Editing a minibinder against a bacterial DUF2023 protein

The target is a bacterial DUF2023 domain-containing protein.

Target sequence: MEVFVHHIYEYEKGIRNLVLHTTSDENMHLIIGKLNNRGIAYKIYEIGRGRINVFFGSPECVEVIERIGKRNLVDYTPEEDFMLGIMLGYDRRRQCERYLNLKNSFSKTA

Starting binder: DDEFDRLMARYEELKKKFMELFEKIVSGEGSEEELEKLEAELMEVFIELISVNKQLREYIARNQ

Predicted structure:
Amino acid sequence: MEVFVHHIYEYEKGIRNLVLHTTSDENMHLIIGKLNNRGIAYKIYEIGRGRINVFFGSPECVEVIERIGKRNLVDYTPEEDFMLGIMLGYDRRRQCERYLNLKNSFSKTA
Amino acid sequence: DDEFDRLMARYEELKKKFMELFEKIVSGEGSEEELEKLEAELMEVFIELISVNKQLREYIARNQ
Repeated sequence: MEVFVHHIYEYEKGIRNLVLHTTSDENMHLIIGKLNNRGIAYKIYEIGRGRINVFFGSPECVEVIERIGKRNLVDYTPEEDFMLGIMLGYDRRRQCERYLNLKNSFSKTA
Repeated sequence: DDEFDRLMARYEELKKKFMELFEKIVSGEGSEEELEKLEAELMEVFIELISVNKQLREYIARNQ
């Protein structure tokens, strides 16, 4: 929960526009309560073995996550993975390299 | 009238547009304002791309 509270702080300070927090589903009610009390948009996916992925941040970013509509990140296309990395505030150069690597892997199986 | 073929063609076209915009952004040529415009265009292409992907998945589910 301490890491989650720090992520909220980063979002409210404008350091992040979208946060992905992975935790035990035991924390779901507490997480939902904190986000609702602060008026922060979110989407939660159950990813198995008692784990959840909590996406929270600007309504626009959360809407993009909902439009992708995939429970597991492993099922993201290279384009979806790239855009996620950008929304999460990861280094642009690193995300470009990652995208090119993913496209090469897909091309080799064609 | 072949919905699947039209959706696939549009999907491939959008992937090509995405890559073209990606290459312009990665080249780094242009002002910060021009890069912001390119990033906005990339987002628009991306939104259409995930919409077409959803339509393809729905088509396959209907015609399994």

All structures and outcomes here are computed predictions, and none has been checked by experiment.

The first candidate carries F18I, in helix 1 of the binder. The starting design has no reliable placement on the target, so F18 has no assignable partners. The edit is predicted to be deleterious. The candidate cannot be placed either, leaving no contacts to explain why, and the start remains the incumbent.

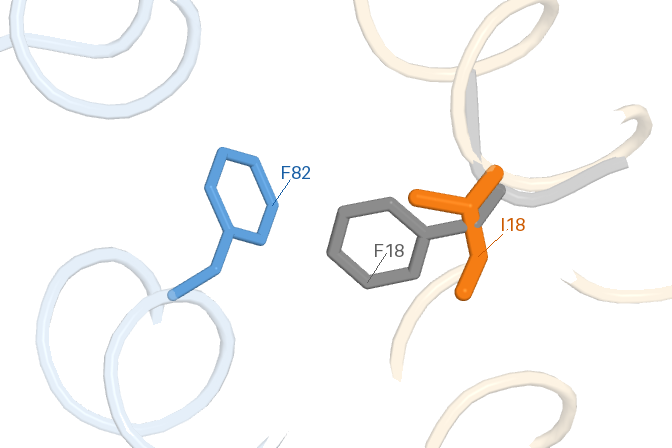
F18I near target F82, with the old binder laid onto the new pose, the old side chain gray, the new one orange and target residues blue. The close-ups each come from a single predicted structure, whose polar contacts are dashed; the text counts only contacts that most of the models share.

Next come M19E in helix 1 and I50L and S51E in helix 2, again at positions with no defined partners. This candidate is expected to be a much stronger binder and becomes the incumbent. It has a credible pose, with L50 against target R67 and I68, E51 grazing R67, and E19 making no consistent contact. Leucine may suit that patch better than isoleucine, which branches nearer the backbone, but no single edit can take the credit.

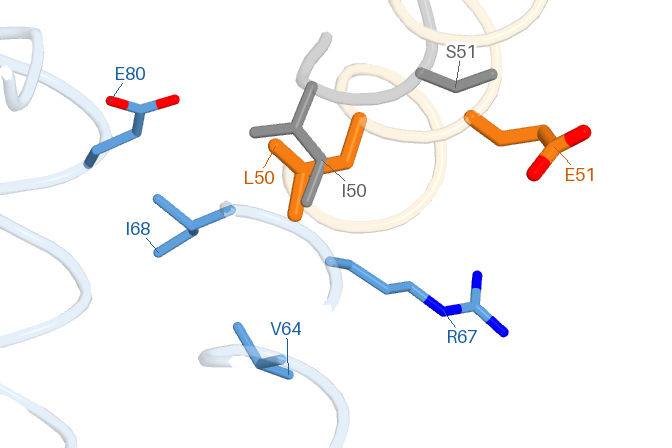
I50L and S51E with target V64, R67, I68 and E80.

E39F, L42E and F46H all alter helix 2. Binder E39 lies on target I86 and forms a salt bridge with R92, L42 rests on F82 and M83, and F46 spans V64, I68, E79, E80 and M83. The combination is predicted to be strongly deleterious. The pose becomes uncertain, plausibly because an ion pair is removed while polar groups are pushed against greasy side chains.

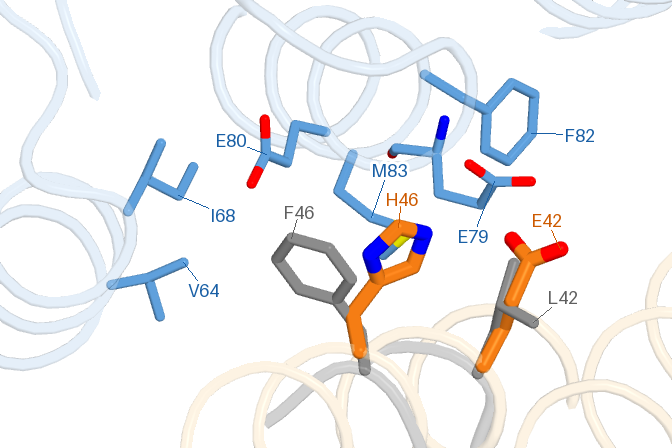
F46H and L42E laid onto the earlier design's pose, with target V64, I68, E79, E80, F82 and M83.

F22Y and L50Y put a tyrosine on each helix. Binder F22 sits among target F82, C96, Y99 and L100, while L50 meets R67 and I68. A much weaker binder is expected. No dependable pose survives; a hydroxyl might be costly to bury at 22, or a ring too large at 50.

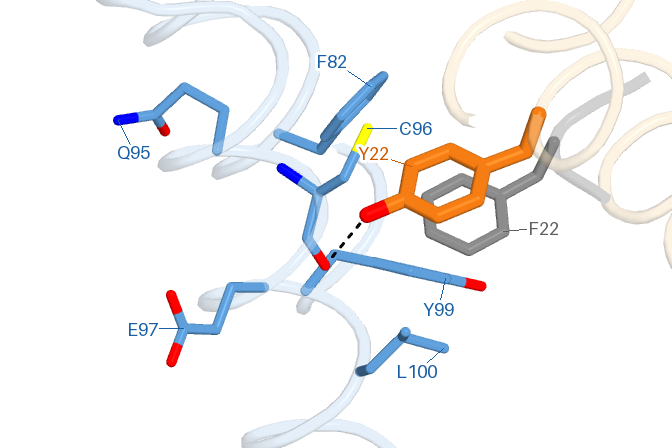
F22Y with target F82, C96, Y99 and L100.

F18I returns, now with I25M. In the incumbent, F18 touches target E79, M83 and Y99, and I25 leans on R92. The pair is predicted to be markedly deleterious. M25 reaches target C96 as well as R92, binder V26 picks up L100, and binder E51 pairs with R67. However, I18 makes no lasting contact and binder F22 loses L100, so the gains probably fail to repay the weakened aromatic packing.

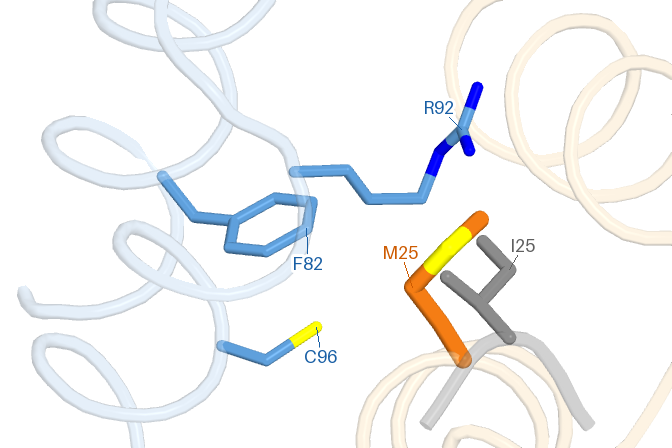
I25M with target F82, R92 and C96.

Another candidate combines F18Q, at the ring touching target E79, M83 and Y99, with I47F, at the isoleucine resting on target V64. It is expected to bind far more weakly and cannot be docked with confidence. Glutamine lacks the ring's broad nonpolar face, though crowding at 47 could also contribute.

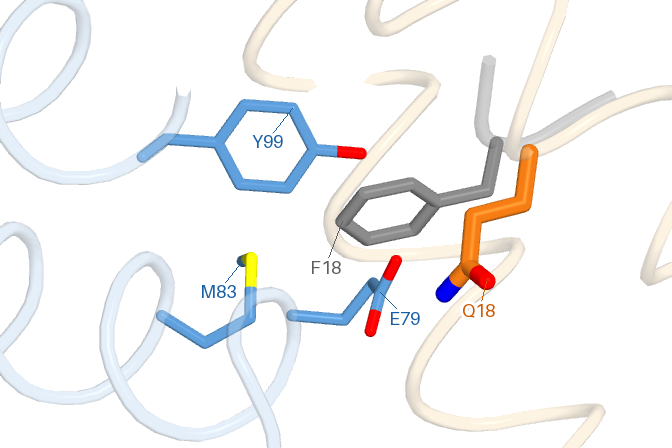
F18Q with target E79, M83 and Y99.

E36L replaces a glutamate that just brushes target R92, and F46L shrinks the ring lying between target V64, I68, E79, E80 and M83. Together they are predicted to be highly deleterious. With the pose unresolved, the contacts cannot say which edit is responsible.

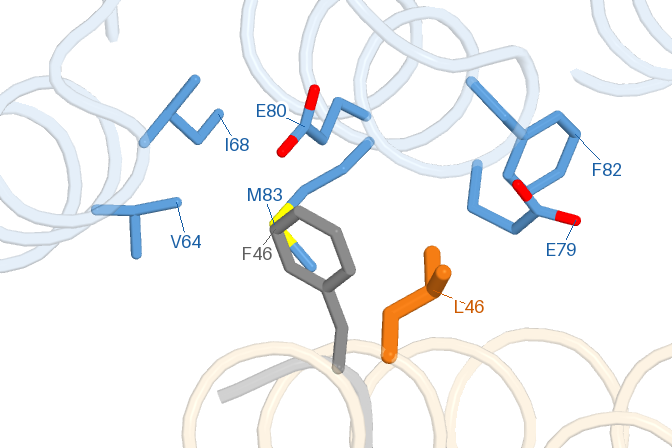
F46L with target V64, I68, E79, E80, F82 and M83.

F18L and L35G follow, changing the binder residue on target E79, M83 and Y99 and the leucine against target R92. The prediction is a much weaker binder, again without a settled pose. Leucine may not cover the surface that phenylalanine does, and glycine both removes packing and tends to loosen a helix.

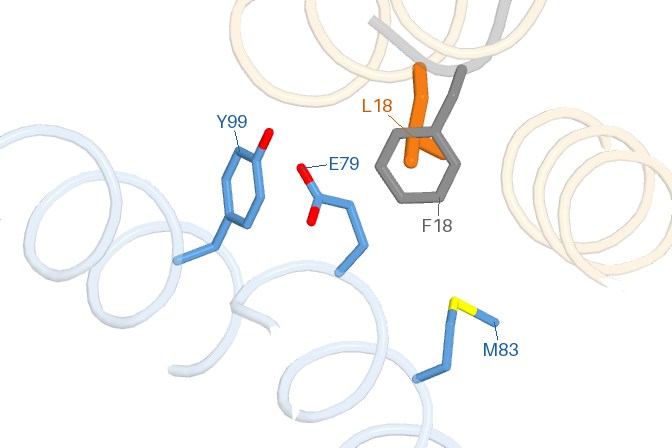
F18L with target E79, M83 and Y99.

F46G, on its own, removes the side chain contacting target V64, I68, E79, E80 and M83. It is predicted to be beneficial, and this candidate takes over as the incumbent. G46 only skims M83 and binder L42 loses that residue, but binder F18 gains target F82, and binder E19 forms a salt bridge with K103, albeit close to the like-charged E79. Perhaps bulk at 46, beside the target's glutamates, keeps the helices from settling. That would also fit the histidine and leucine candidates, although both carried other edits.

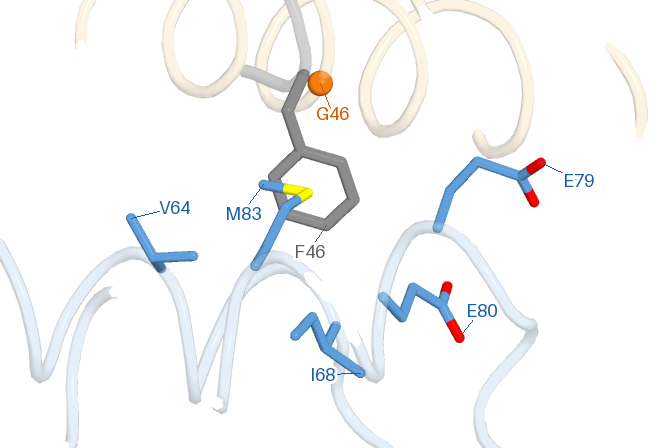
F46G with target V64, I68, E79, E80 and M83.

F22E and G46Y change the ring among target F82, C96, Y99 and L100 and the glycine near target M83. These edits are predicted to be severely deleterious. No trustworthy pose emerges, and either could be the cause: one puts a charge into a hydrophobic pocket, and the other restores bulk at 46.

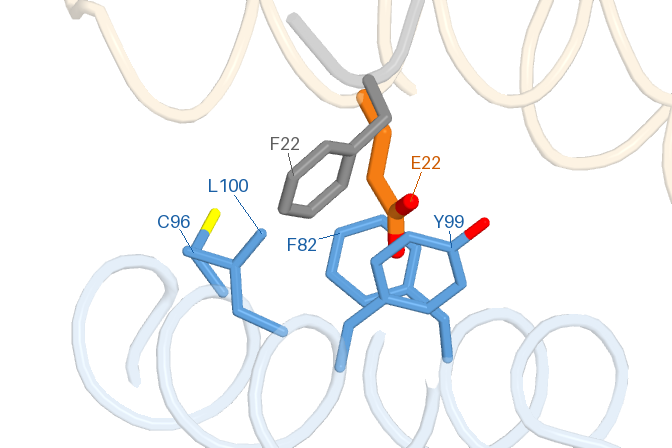
F22E laid onto the earlier design's pose, with target F82, C96, Y99 and L100.

L35Y, E36Y and E39R surround target R92, which binder L35 lies against, E36 grazes and E39 pairs with while also touching target I86. The candidate is expected to be a far weaker binder. Y35 keeps R92, Y36 has no steady partner, and R39 retains only I86. Binder I25 trades its packing on R92 for a backbone hydrogen bond, and binder E32 loses its salt bridge there too. Placing a positive charge beside the target's arginine is a likely part of the cost.

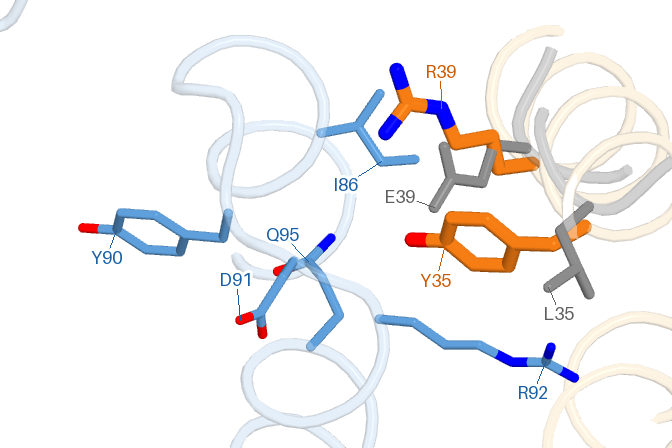
E39R and L35Y with target I86, Y90, D91, R92 and Q95.

With F22W and E39T, the edits fall on the ring in the target's F82, C96, Y99 and L100 pocket and the glutamate on target I86 and R92. A strongly deleterious effect is predicted, and the placement becomes unreliable. Tryptophan may overfill the pocket, while threonine cannot supply the salt bridge.

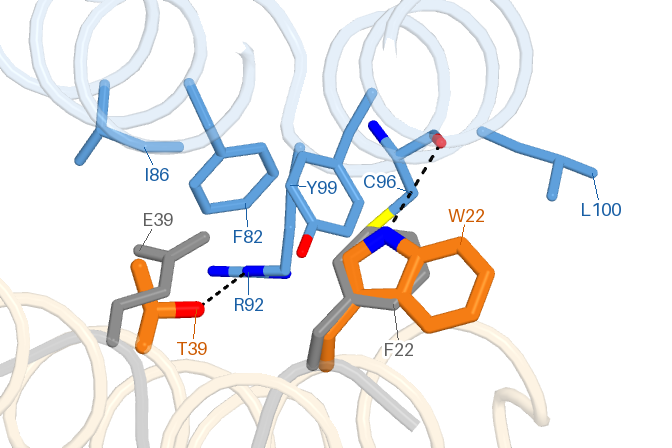
F22W and E39T with target F82, I86, R92, C96, Y99 and L100.

E32T, E39M and I47L replace both glutamates paired with target R92, along with the isoleucine on target V64. Much weaker binding is expected. M39 keeps E39's contact with I86 and L47 still meets V64, but T32 has no consistent partner. Since that packing persists, the missing salt bridges are the likeliest explanation.

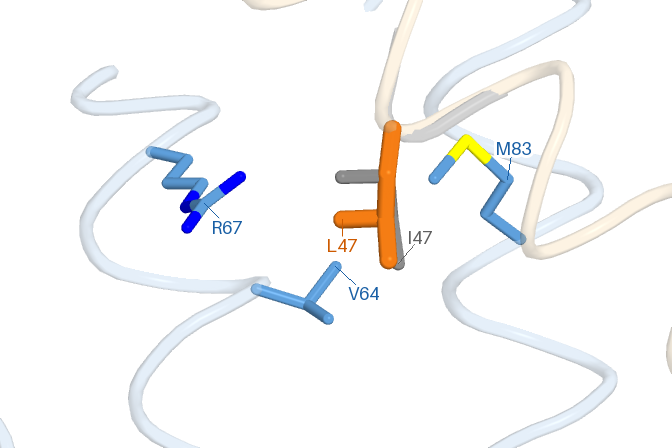
I47L with target V64, R67 and M83.

E32Q and L50W alter one partner of target R92 and the leucine that now contacts target R67, I68 and E80. This pairing is predicted to be very deleterious. There is no convincing pose to inspect, but glutamine gives up the charge, and tryptophan, like tyrosine earlier, may be too large at 50.

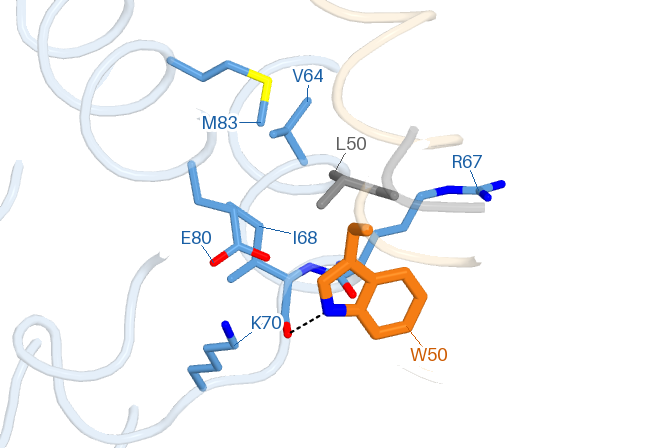
L50W with target V64, R67, I68, K70, E80 and M83.

E12K and V26A are both in helix 1, where E12 has no regular target contact and V26 touches target C96. The candidate is expected to be a stronger binder and becomes the incumbent. K12 stays clear of the target, A26 keeps C96, and binder K15 gains a salt bridge with target E79. Alanine's preference for helices or the shift in local charge could help, but the two effects cannot be separated.

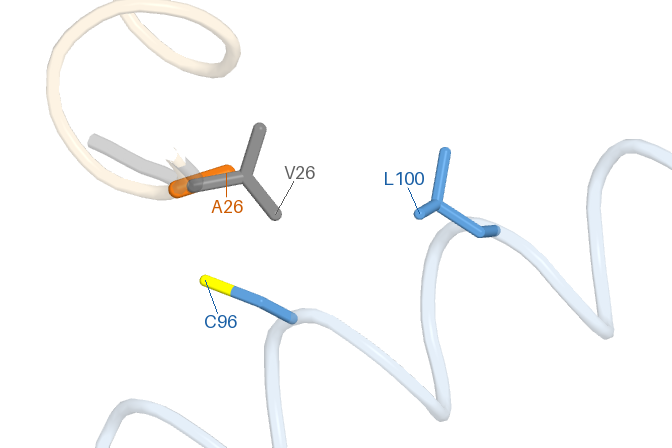
V26A with target C96 and L100.

F22V and M43Y change the ring on target F82, C96, Y99 and L100 and the methionine across target M83, I86 and M87. They are predicted to be heavily deleterious. V22 keeps the same neighbours, but Y43 holds only M83. Binder E19, I25 and I47 pick up target Y99, C96 and M83 respectively, while the salt bridges from binder K15 and E19 disappear. Valine probably underfills its pocket, and a rigid ring may follow the surface less well than methionine.

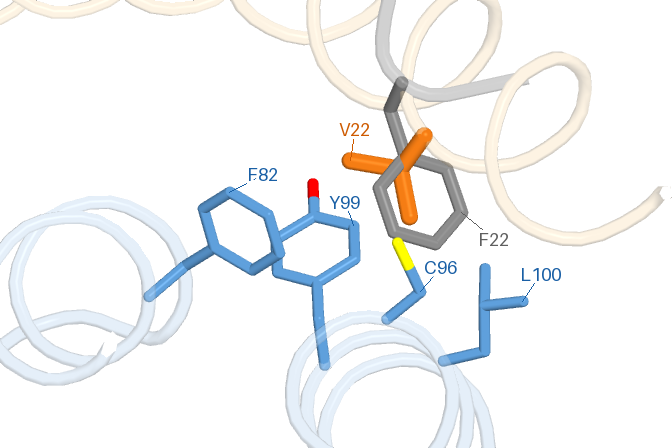
F22V with target F82, C96, Y99 and L100.

F22A alone trims the ring among target F82, C96, Y99 and L100 to a methyl group. A far weaker binder is predicted. A22 keeps only C96 and Y99, and binder F18 loses target M83. Binder E23 picks up target L100, I25 reaches C96, and A26 exchanges C96 for a backbone hydrogen bond to R93, apparently without making up for the emptied pocket. This isolates the value of F22, and agrees with the tyrosine, glutamate, tryptophan and valine candidates.

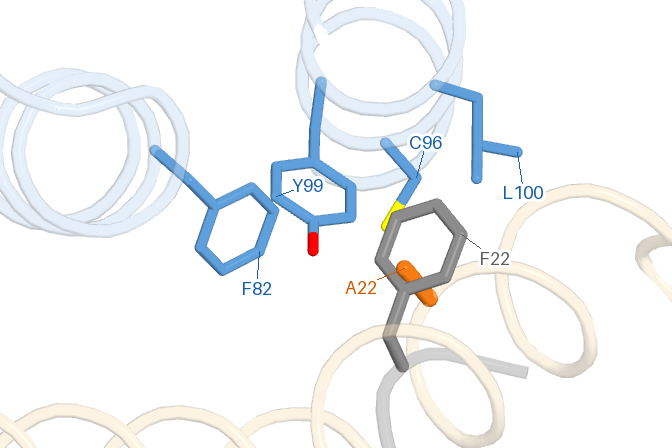
F22A with target F82, C96, Y99 and L100.

The best design overall carries E12K, M19E, V26A, F46G, I50L and S51E. It has a confidently modelled interface and is expected to be a much stronger binder than the start.

Final binder: DDEFDRLMARYKELKKKFEELFEKIASGEGSEEELEKLEAELMEVGIELLEVNKQLREYIARNQ

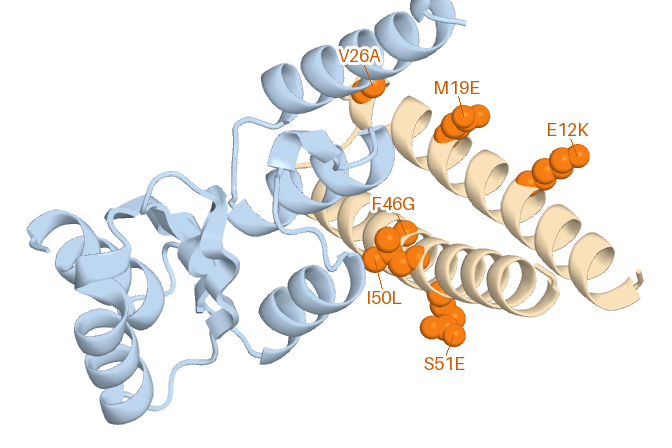
The final complex, with the target pale blue, the binder pale orange and the side chains that differ from the start as orange spheres.

For this target, the predictions favor phenylalanine at binder position 22, filling the pocket of target F82, C96, Y99 and L100, and another at 18, over target E79, F82, M83 and Y99. Along helix 2 they favor aliphatic or flexible nonpolar side chains: L42 on target F82, M43 on M83, I86 and M87, I47 on V64, and L50 on R67, I68 and E80. Position 46 does best as glycine among the residues tried, and alanine suffices at 26. Target R92 appears to want glutamates at binder 32 and 39, with I25 and L35 packed alongside, while binder K15 and E19 pair with target E79 and K103.

The predictions argue against replacing either phenylalanine, removing or reversing the negative charges beside target R92, restoring bulk at 46, or putting large rings at 43 or 50. The evidence is firmest at 22 and 46, where single edits were compared on a well-defined interface; most of the other preferences are inferred from edits made together.